User: The target is a bacterial DUF2750 domain-containing protein.

Target sequence: MKKQNIQNSSYLQRERNFLSTITSEDTFQVIIGNDGSSTLLLWQDEYYMESYLNSCKTPIRLNKVDTVYFLKWMKENHQEMNYAIHPAFGQESPKLSTKELSEKIIEKMESDGDFYDTLRANNLL

Starting nanobody, numbered sequentially: QLQLVESGGGLVQAGGSMRLSCAASRNVDNDEVGWHRQAPGKQRELVAKIMFSIPNYADSVKGRFTISRDNTKNTVYLQMNSLKVEDTAVYYCAAKILSENKTYWGQGTQVTVSS

Here is the predicted structure of the unmutated complex.
């Protein structure tokens, strides 16, 4: 029920929920979908990923990784990559660059205060 | 424990091609797997790596080398085209295993490019 409300919300609300969830101690993970394009699809929860896949005709390869590991991977892979946060059929799905996405995640972690030492220890600042 | 076994190295003429294989003893689909090389008297350097089915290459090999994986065989490949004498090195497979925070290395395979 409450996940369905996020699924049907605006892009800004989906983005806020994504950033909050992947930086939460209980759900410190990102689900990553690769459909063979230069855009990686990102979800904060399997419910949203499965909702997308049920409507998608393109085969999508999935990985689930720790948020800090994902940040480290992005830092090392500064390529012409784009990222779509919580894509939903029939809605705007803006594409973010590596720089835009990593800055949003790091800023969220810094604002929560508990992650500054973790970011320094992993050379992410 | 993870074991990585490289194969496919040898002697090749400049301008030629060669394919290296790295067989993993278990599933590494969600891990970063790649190739490093070490020429005599030089430091070991990254050549290519793959994670999330997305490759990354050192600038010196872009457009000539291709990394790929076959998850049904737990194997990662390095296709090396347009080989140069400067590509001569021992090539090592490496797997960075996220759940263990550890990097495993293979024994290495020699690639020699003759002019």
């Amino acid at each position: 029920m409450k996940k369905q409300n996020i699924q049907n919300s605006s892009y800004l609300q989906r983005e806020r929920n994504f950033l909050s969830t992947i930086t939460s101690e209980d759900t410190f993970q990102v689900i990553i979908g690769n459909d063979g394009s230069s855009t990686l699809l990102l979800w904060q929860d399997e419910y949203y990923m499965e909702s997308y896949l049920n409507s998608c005709k393109t085969p999508i390869r999935l990985n689930k990784v720790d948020t800090v590991y994902f940040l480290k991977w992005m830092k090392e892979n500064h390529q012409e990559m784009n990222y779509a946060i919580h894509p939903a059929f029939g809605q705007e799905s803006p594409k973010l660059s590596t720089k835009e996405l990593s800055e949003k995640i790091i800023e969220k972690m810094e604002s929560d205060g508990d992650f500054y030492d973790t970011l320094r220890a992993n050379n992410l600042l | 424990q993870l074991q990585l076994v490289e194969s496919g190295g040898g002697l090749v003429q400049a301008g030629g091609s060669m394919r290296l294989s790295c067989a993993a003893s278990r599933n590494v689909d969600n891990d970063e797997v790649g190739w490093h090389r070490q020429a005599p008297g030089k430091q070991r350097e990254l050549v290519a790596k793959i994670m999330f089915s997305i490759p990354n290459y050192a600038d010196s090999v872009k457009g000539r080398f291709t990394i790929s994986r076959d998850n049904t065989k737990n194997t990662v490949y390095l296709q090396m085209n347009s080989l140069k004498v400067e590509d001569t090195a021992v090539y090592y497979c490496a797997a960075k295993i996220l759940s263990e925070n550890k990097t495993y290395w293979g024994q290495g395979t020699q690639v020699t490019v003759s002019s």

Reply: All structures and changes in binding here are computed, not measured.

User: In the binder, Glu32 sits near the target's like-charged Glu76, and Asn56 hydrogen-bonds to target Asn77. Does E32I+N56T bind less well than the starting design?

Reply: Yes, it is predicted to bind less well, so the start remains the parent, the best design so far. No reliable pose emerges. Losing the Asn77 bond may cost more than relieving the repulsion gains.

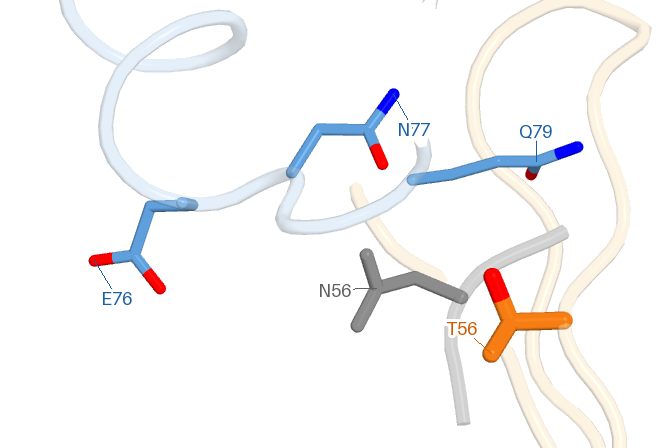
N56T beside target Glu76, Asn77 and Gln79, with the old side chain gray, the new one orange and target residues blue. Each close-up shows one of several predicted models, with close polar atoms joined by dashes; some don't hold up in repeat predictions, and the text doesn't count them.

User: Binder Met51 rests against target Tyr69 and Trp73, and Leu98 against target Val65 and Tyr69. I'm deciding whether to order M51Y+L98M. Does it bind better or worse than the parent?

Reply: Worse; predicted binding drops, and the binder's placement is uncertain. A rigid ring may fit poorly where flexible methionine lay, though either swap could be responsible.

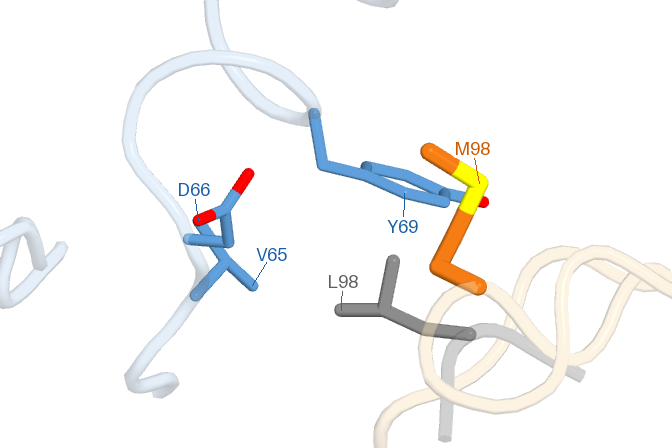
L98M overlaid on the parent's pose, with target Val65, Asp66 and Tyr69.

User: D29K+M51G changes that same methionine and binder Asp29, which grazes target Arg61 and Asn63. Does it make a better binder?

Reply: No, a worse one in the prediction, with no dependable pose. Glycine leaves nothing to cover the target's two aromatic rings, and lysine may be repelled by Arg61.

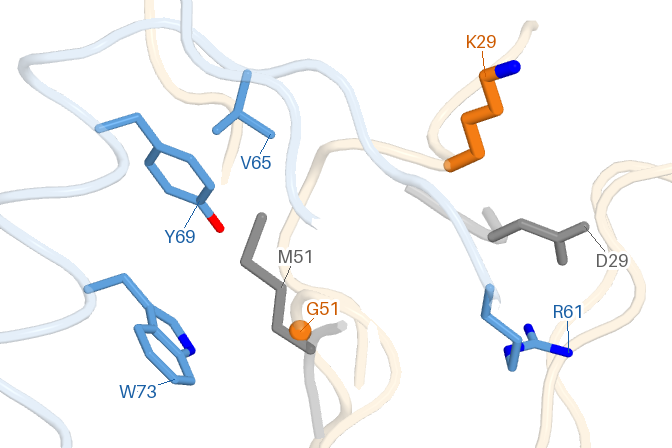
M51G and D29K with target Arg61, Val65, Tyr69 and Trp73.

User: Binder Ser53 leans on target Arg61 and hydrogen-bonds to it, while Leu98 meets target Val65 and Tyr69. Is binding enhanced by S53P+L98T?

Reply: No, modelled binding is diminished, and the new contacts are unresolved. Proline removes the hydroxyl and restricts the CDR2 backbone, while threonine offers less nonpolar surface. Either could hurt.

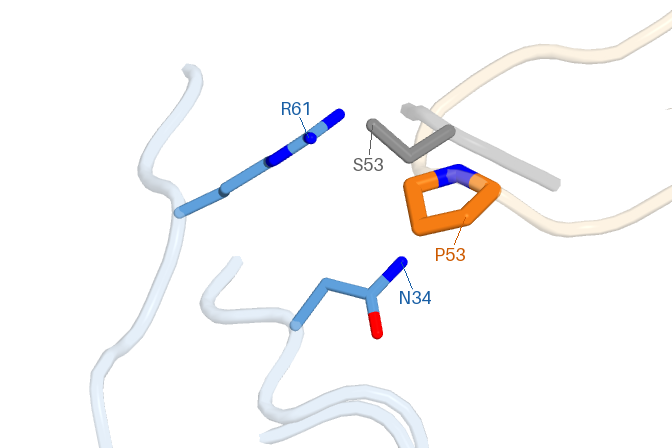
S53P with target Asn34 and Arg61.

User: Binder Phe52 nestles among target Ile32, Asn63, Val65 and Trp73, its backbone bonding to Asn34. Binder Asn56 bonds to target Asn77. How's binding affected by F52L+N56D?

Reply: Negatively, as computed, with no settled pose. Leucine probably cannot fill the ring's space, and aspartate brings a charge to a neutral contact.

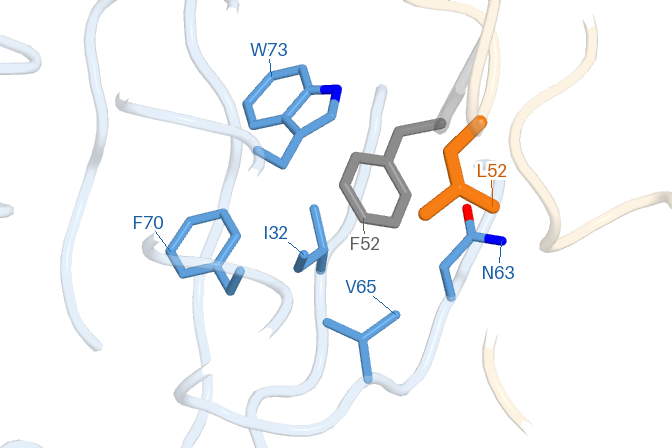
F52L overlaid on the parent's pose, with target Ile32, Asn63, Val65, Phe70 and Trp73.

User: Binder Asp29 skims target Arg61 and Asn63, while binder Asn30 bonds to that asparagine and Ser53 to that arginine. Quick check on D29F+N30Q+S53T: gain, loss, or wash?

Reply: A predicted loss, without a trustworthy pose. All three side chains grow, which might disturb closely spaced hydrogen bonds, but their effects cannot be separated.

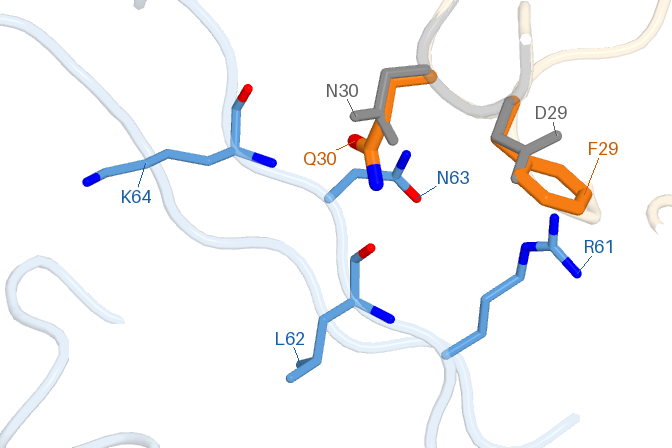
N30Q and D29F overlaid on the parent's pose, with target Arg61, Leu62, Asn63 and Lys64.

User: Binder Glu32 lies near target Glu76, and Ile54 presses against target Leu40, Trp73 and Met81. Does E32W+I54F bind less well than the parent?

Reply: Yes, it is expected to bind less well, and its position is unclear. Phenylalanine keeps position 54 hydrophobic, so the trouble may be bulk, there or at the new tryptophan.

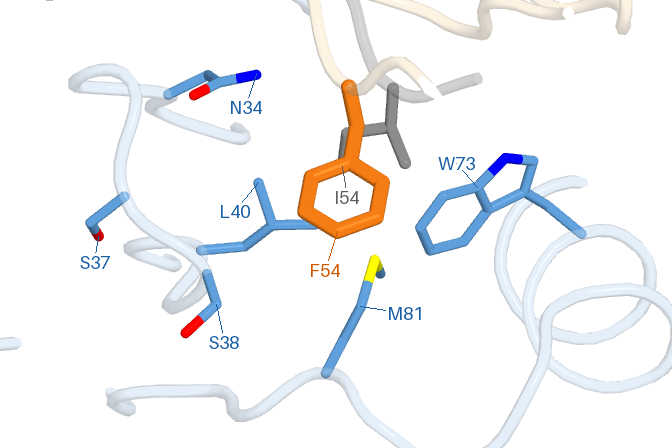
I54F with target Asn34, Ser37, Ser38, Leu40, Trp73 and Met81.

User: I'm considering I54V+L98F. Binder Ile54 touches target Leu40, Trp73 and Met81, and Leu98 touches target Val65 and Tyr69. Better or worse than the parent?

Reply: Better; predicted binding improves, and this design becomes the parent. Val54 keeps Trp73 and Met81, while Phe98 lies against target Asp66 and Tyr69. Binder Asp29 also gains a backbone hydrogen bond to target Asn63, and Phe52 reaches target Phe70. A ring plausibly suits Tyr69, and valine stays branched and nonpolar, but neither swap is tested alone.

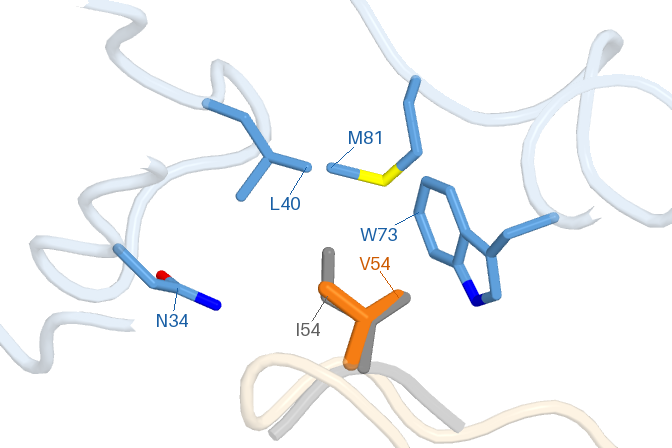
I54V with target Asn34, Leu40, Trp73 and Met81.

User: Binder Phe52 now sits among target Ile32, Asn63, Val65, Phe70 and Trp73, with Ser53 on target Arg61 and Phe98 on target Asp66 and Tyr69. Does F52N+S53R+F98G make a better binder?

Reply: No, a far worse one by prediction, with no credible pose. Removing both rings probably strips away much of the packing, and the new arginine may repel Arg61.

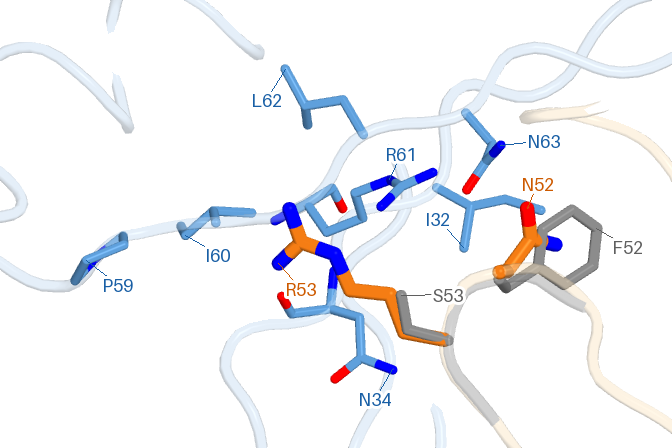
F52N and S53R overlaid on the parent's pose, with target residues including Ile32, Asn34, Arg61 and Asn63.

User: Binder Asn30 hydrogen-bonds to target Asn63, and Met51 covers target Tyr69 and Trp73. Is binding enhanced by N30D+M51N?

Reply: No, computed binding is greatly diminished, and no contacts can be assigned. Aspartate lacks the amide's hydrogen-bond donor, and asparagine at 51 may be too short to reach the rings.

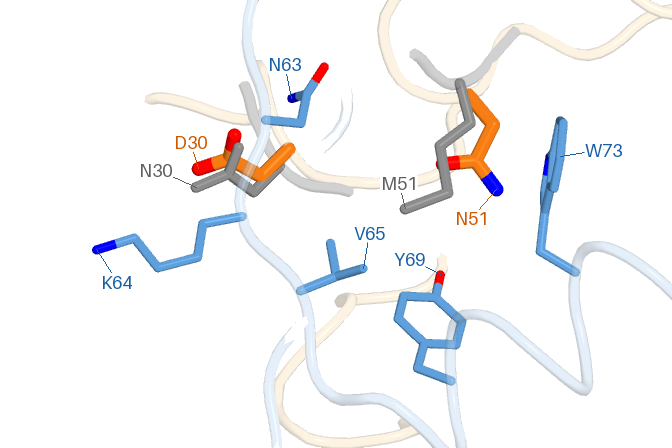
N30D and M51N overlaid on the parent's pose, with target Asn63, Lys64, Val65, Tyr69 and Trp73.

User: Binder Asp29 bonds through its backbone to target Asn63, and Asn56 bonds to target Asn77. How's binding affected by D29Y+N56W?

Reply: Negatively, in the prediction. Tyr29 keeps the backbone bond, but Trp56 loses Asn77 and only brushes target Gln79. In the binder's framework, Asn71 loses its hydrogen bond to target Arg61, and Arg69 no longer sits near that like charge. The lost bonds may outweigh the eased repulsion.

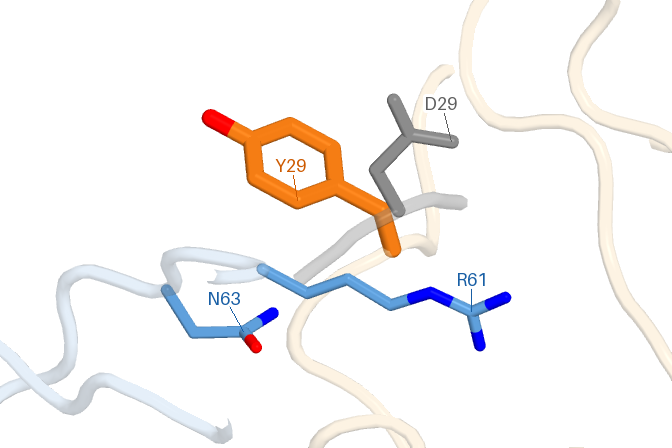
D29Y with target Arg61 and Asn63.

User: Binder Phe52 fills the patch around target Ile32 and Trp73, Ser53 meets target Arg61, and Val54 meets target Trp73 and Met81. F52D+S53T+V54S: gain, loss, or wash?

Reply: A large predicted loss, with no convincing placement. Aspartate and serine would have to shed water to face a mostly nonpolar surface, which is likely costly.

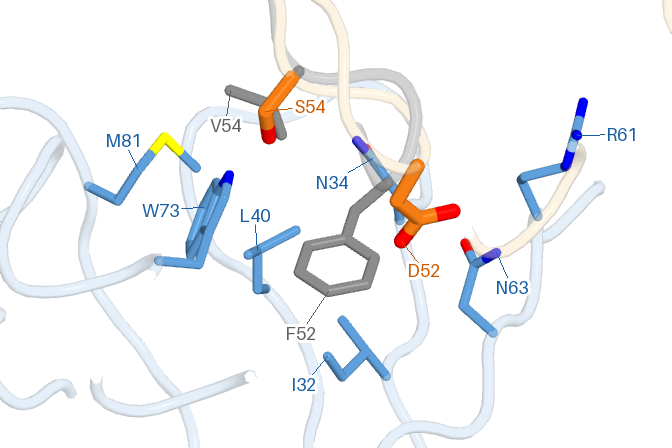
F52D and V54S overlaid on the parent's pose, with target residues including Ile32, Leu40, Trp73 and Met81.

User: Binder Ser53 rests on target Arg61, and Phe98 on target Asp66 and Tyr69. Does S53G+F98Y bind less well than the parent?

Reply: No, it is predicted to bind far better and becomes the parent. Tyr98 keeps both contacts and adds hydrogen bonds to the side chain and backbone of Asp66. Gly53 only grazes target Asn34 and Arg61, and binder Asn71 loses its bond to Arg61. The added hydroxyl is an appealing explanation, though glycine may also let CDR2 settle more comfortably.

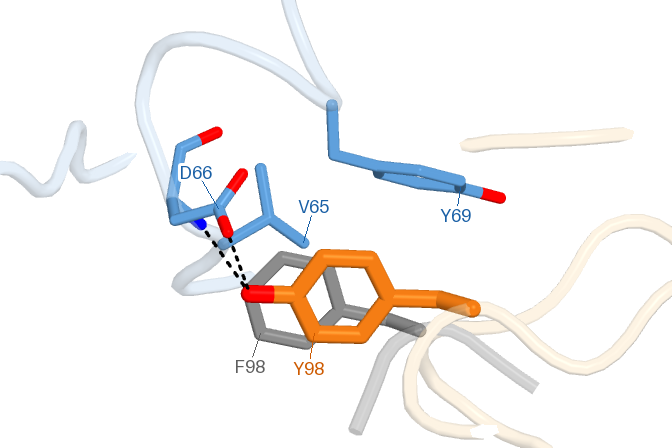
F98Y with target Val65, Asp66 and Tyr69.

User: I'm weighing an order for M51Q+I97V+S99R. Binder Met51 lies on target Tyr69 and Trp73, while Ile97 and Ser99 in CDR3 make no lasting target contact. Better or worse?

Reply: Better; modelled binding improves, and all three swaps carry forward. Gln51 hydrogen-bonds to Tyr69 and Trp73 while still resting on Tyr69. Val97 has no steady contact, and Arg99 skims target Gln29 and Asp66.

Target Arg61 gains packing from binder Arg69 and regains its bond with binder Asn71. Meanwhile, Phe52 leaves target Phe70, Asn56 loses target Asn77, and Tyr98 stops packing against target Asp66. Glutamine may help by combining methionine's reach with an amide that suits the rings' polar groups, but its share is not isolated.

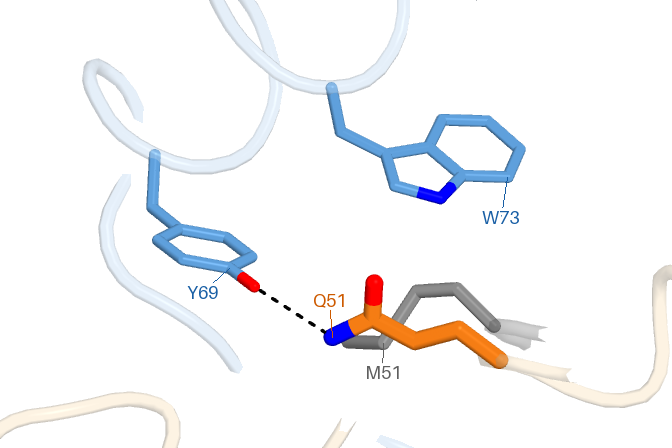
M51Q with target Tyr69 and Trp73.

User: Binder Phe52 now contacts target Ile32, Asn63, Val65, Tyr69 and Trp73, and Val54 contacts target Leu40, Trp73 and Met81. Does F52L+V54T make a better binder?

Reply: No, a much worse one as computed, with no reliable pose. Both swaps look mild, but leucine gives up the flat ring and threonine puts a hydroxyl among nonpolar neighbours. This patch seems sensitive to shape, polarity or both.

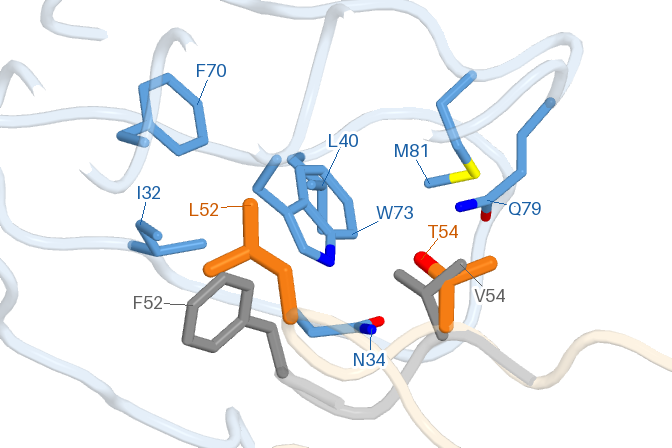
F52L and V54T overlaid on the parent's pose, with target residues including Ile32, Leu40, Trp73 and Met81.

User: Binder Pro55 has no stable target contact, and Arg99 lightly touches target Gln29 and Asp66. Is binding enhanced by P55Y+R99D?

Reply: No, predicted binding is diminished. Tyr55 gains a backbone hydrogen bond to target Gln79, but Asp99 holds no contact, and target Arg61 loses its packing with binder Arg69 and its bond with binder Asn71. An acid near Asp66 may be unfavorable, or proline may help shape CDR2.

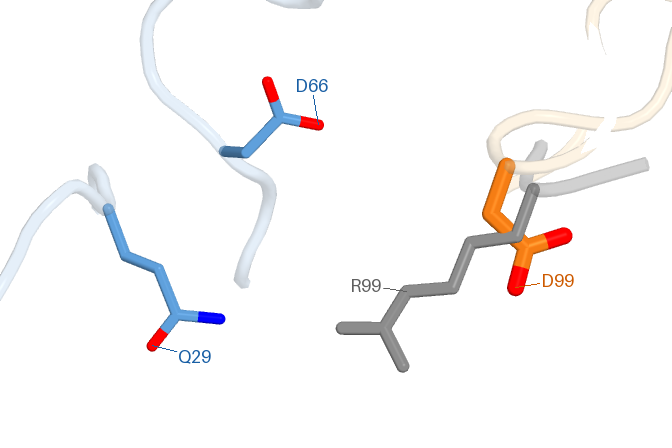
R99D with target Gln29 and Asp66.

User: Binder Asp29 has its backbone bond to target Asn63, and Val54 touches target Leu40, Trp73 and Met81. How's binding affected by D29S+V54A?

Reply: Very negatively, in the prediction. Ser29 bonds through its backbone to target Arg61 as well as Asn63. Ala54 keeps Trp73 and Met81 but misses Leu40, and binder Arg69 stops packing against Arg61. Alanine may underfill the patch, though these small contact changes don't fully explain so large a drop.

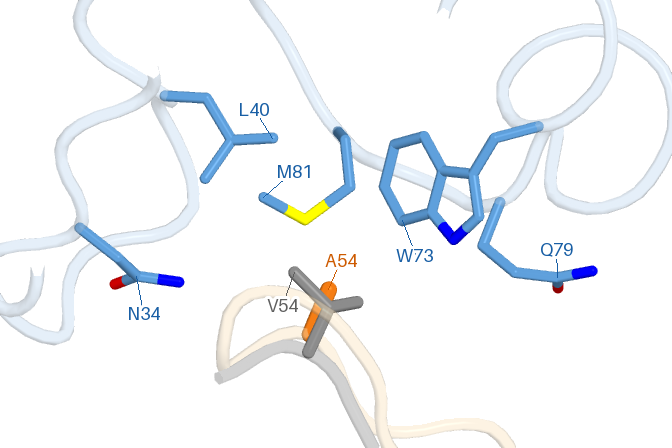
V54A with target Asn34, Leu40, Trp73, Gln79 and Met81.

User: Binder Asp29 bonds to target Asn63, and Gln51 to target Tyr69 and Trp73. Quick check on D29E+Q51F: gain, loss, or wash?

Reply: A large computed loss, with the pose unresolved. Phenylalanine cannot make glutamine's side-chain hydrogen bonds and may crowd the rings, echoing the design with tyrosine there. The longer acid at 29 could also contribute.

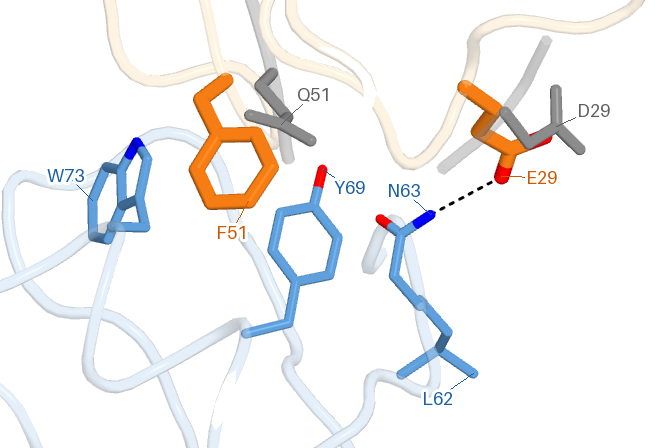
Q51F and D29E with target Leu62, Asn63, Tyr69 and Trp73.

User: Which design comes out best overall?

Reply: The one carrying M51Q+S53G+I54V+I97V+L98Y+S99R. It is predicted to bind far better than the start, and its interface is modelled with confidence.

Its sequence: QLQLVESGGGLVQAGGSMRLSCAASRNVDNDEVGWHRQAPGKQRELVAKIQFGVPNYADSVKGRFTISRDNTKNTVYLQMNSLKVEDTAVYYCAAKVYRENKTYWGQGTQVTVSS

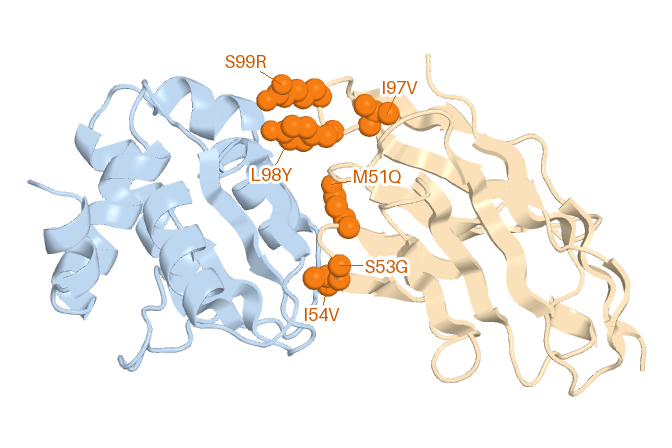
The whole final complex, with the target pale blue, the binder pale orange and side chains that differ from the start as orange spheres.

User: What does this target want from a binder?

Reply: The predictions favor a closely fitted hydrophobic centre in CDR2, edged with hydrogen bonds. Every design combines swaps, so the preferences at single positions are inferences.

At the centre, they favor phenylalanine at binder position 52, against target Ile32, Asn63, Val65, Tyr69 and Trp73. Position 54 suits a branched, nonpolar residue such as valine, against target Leu40, Trp73 and Met81. Glycine fits between them, and in the final model the backbones of both 52 and 53 bond to target Asn34.

Beside this, they favor side chains that both pack and hydrogen-bond. Glutamine at 51 engages target Tyr69 and Trp73, while tyrosine at 98 lies on target Val65 and Tyr69 and bonds to Asp66. At the edge, they favor keeping binder Asp29 and Asn30 for target Asn63, and binder Asn71 for target Arg61.

The predictions argue against replacing binder Phe52, putting polar, tiny or aromatic residues at 54, using short or aromatic ones at 51, enlarging 53, or giving up the ring at 98.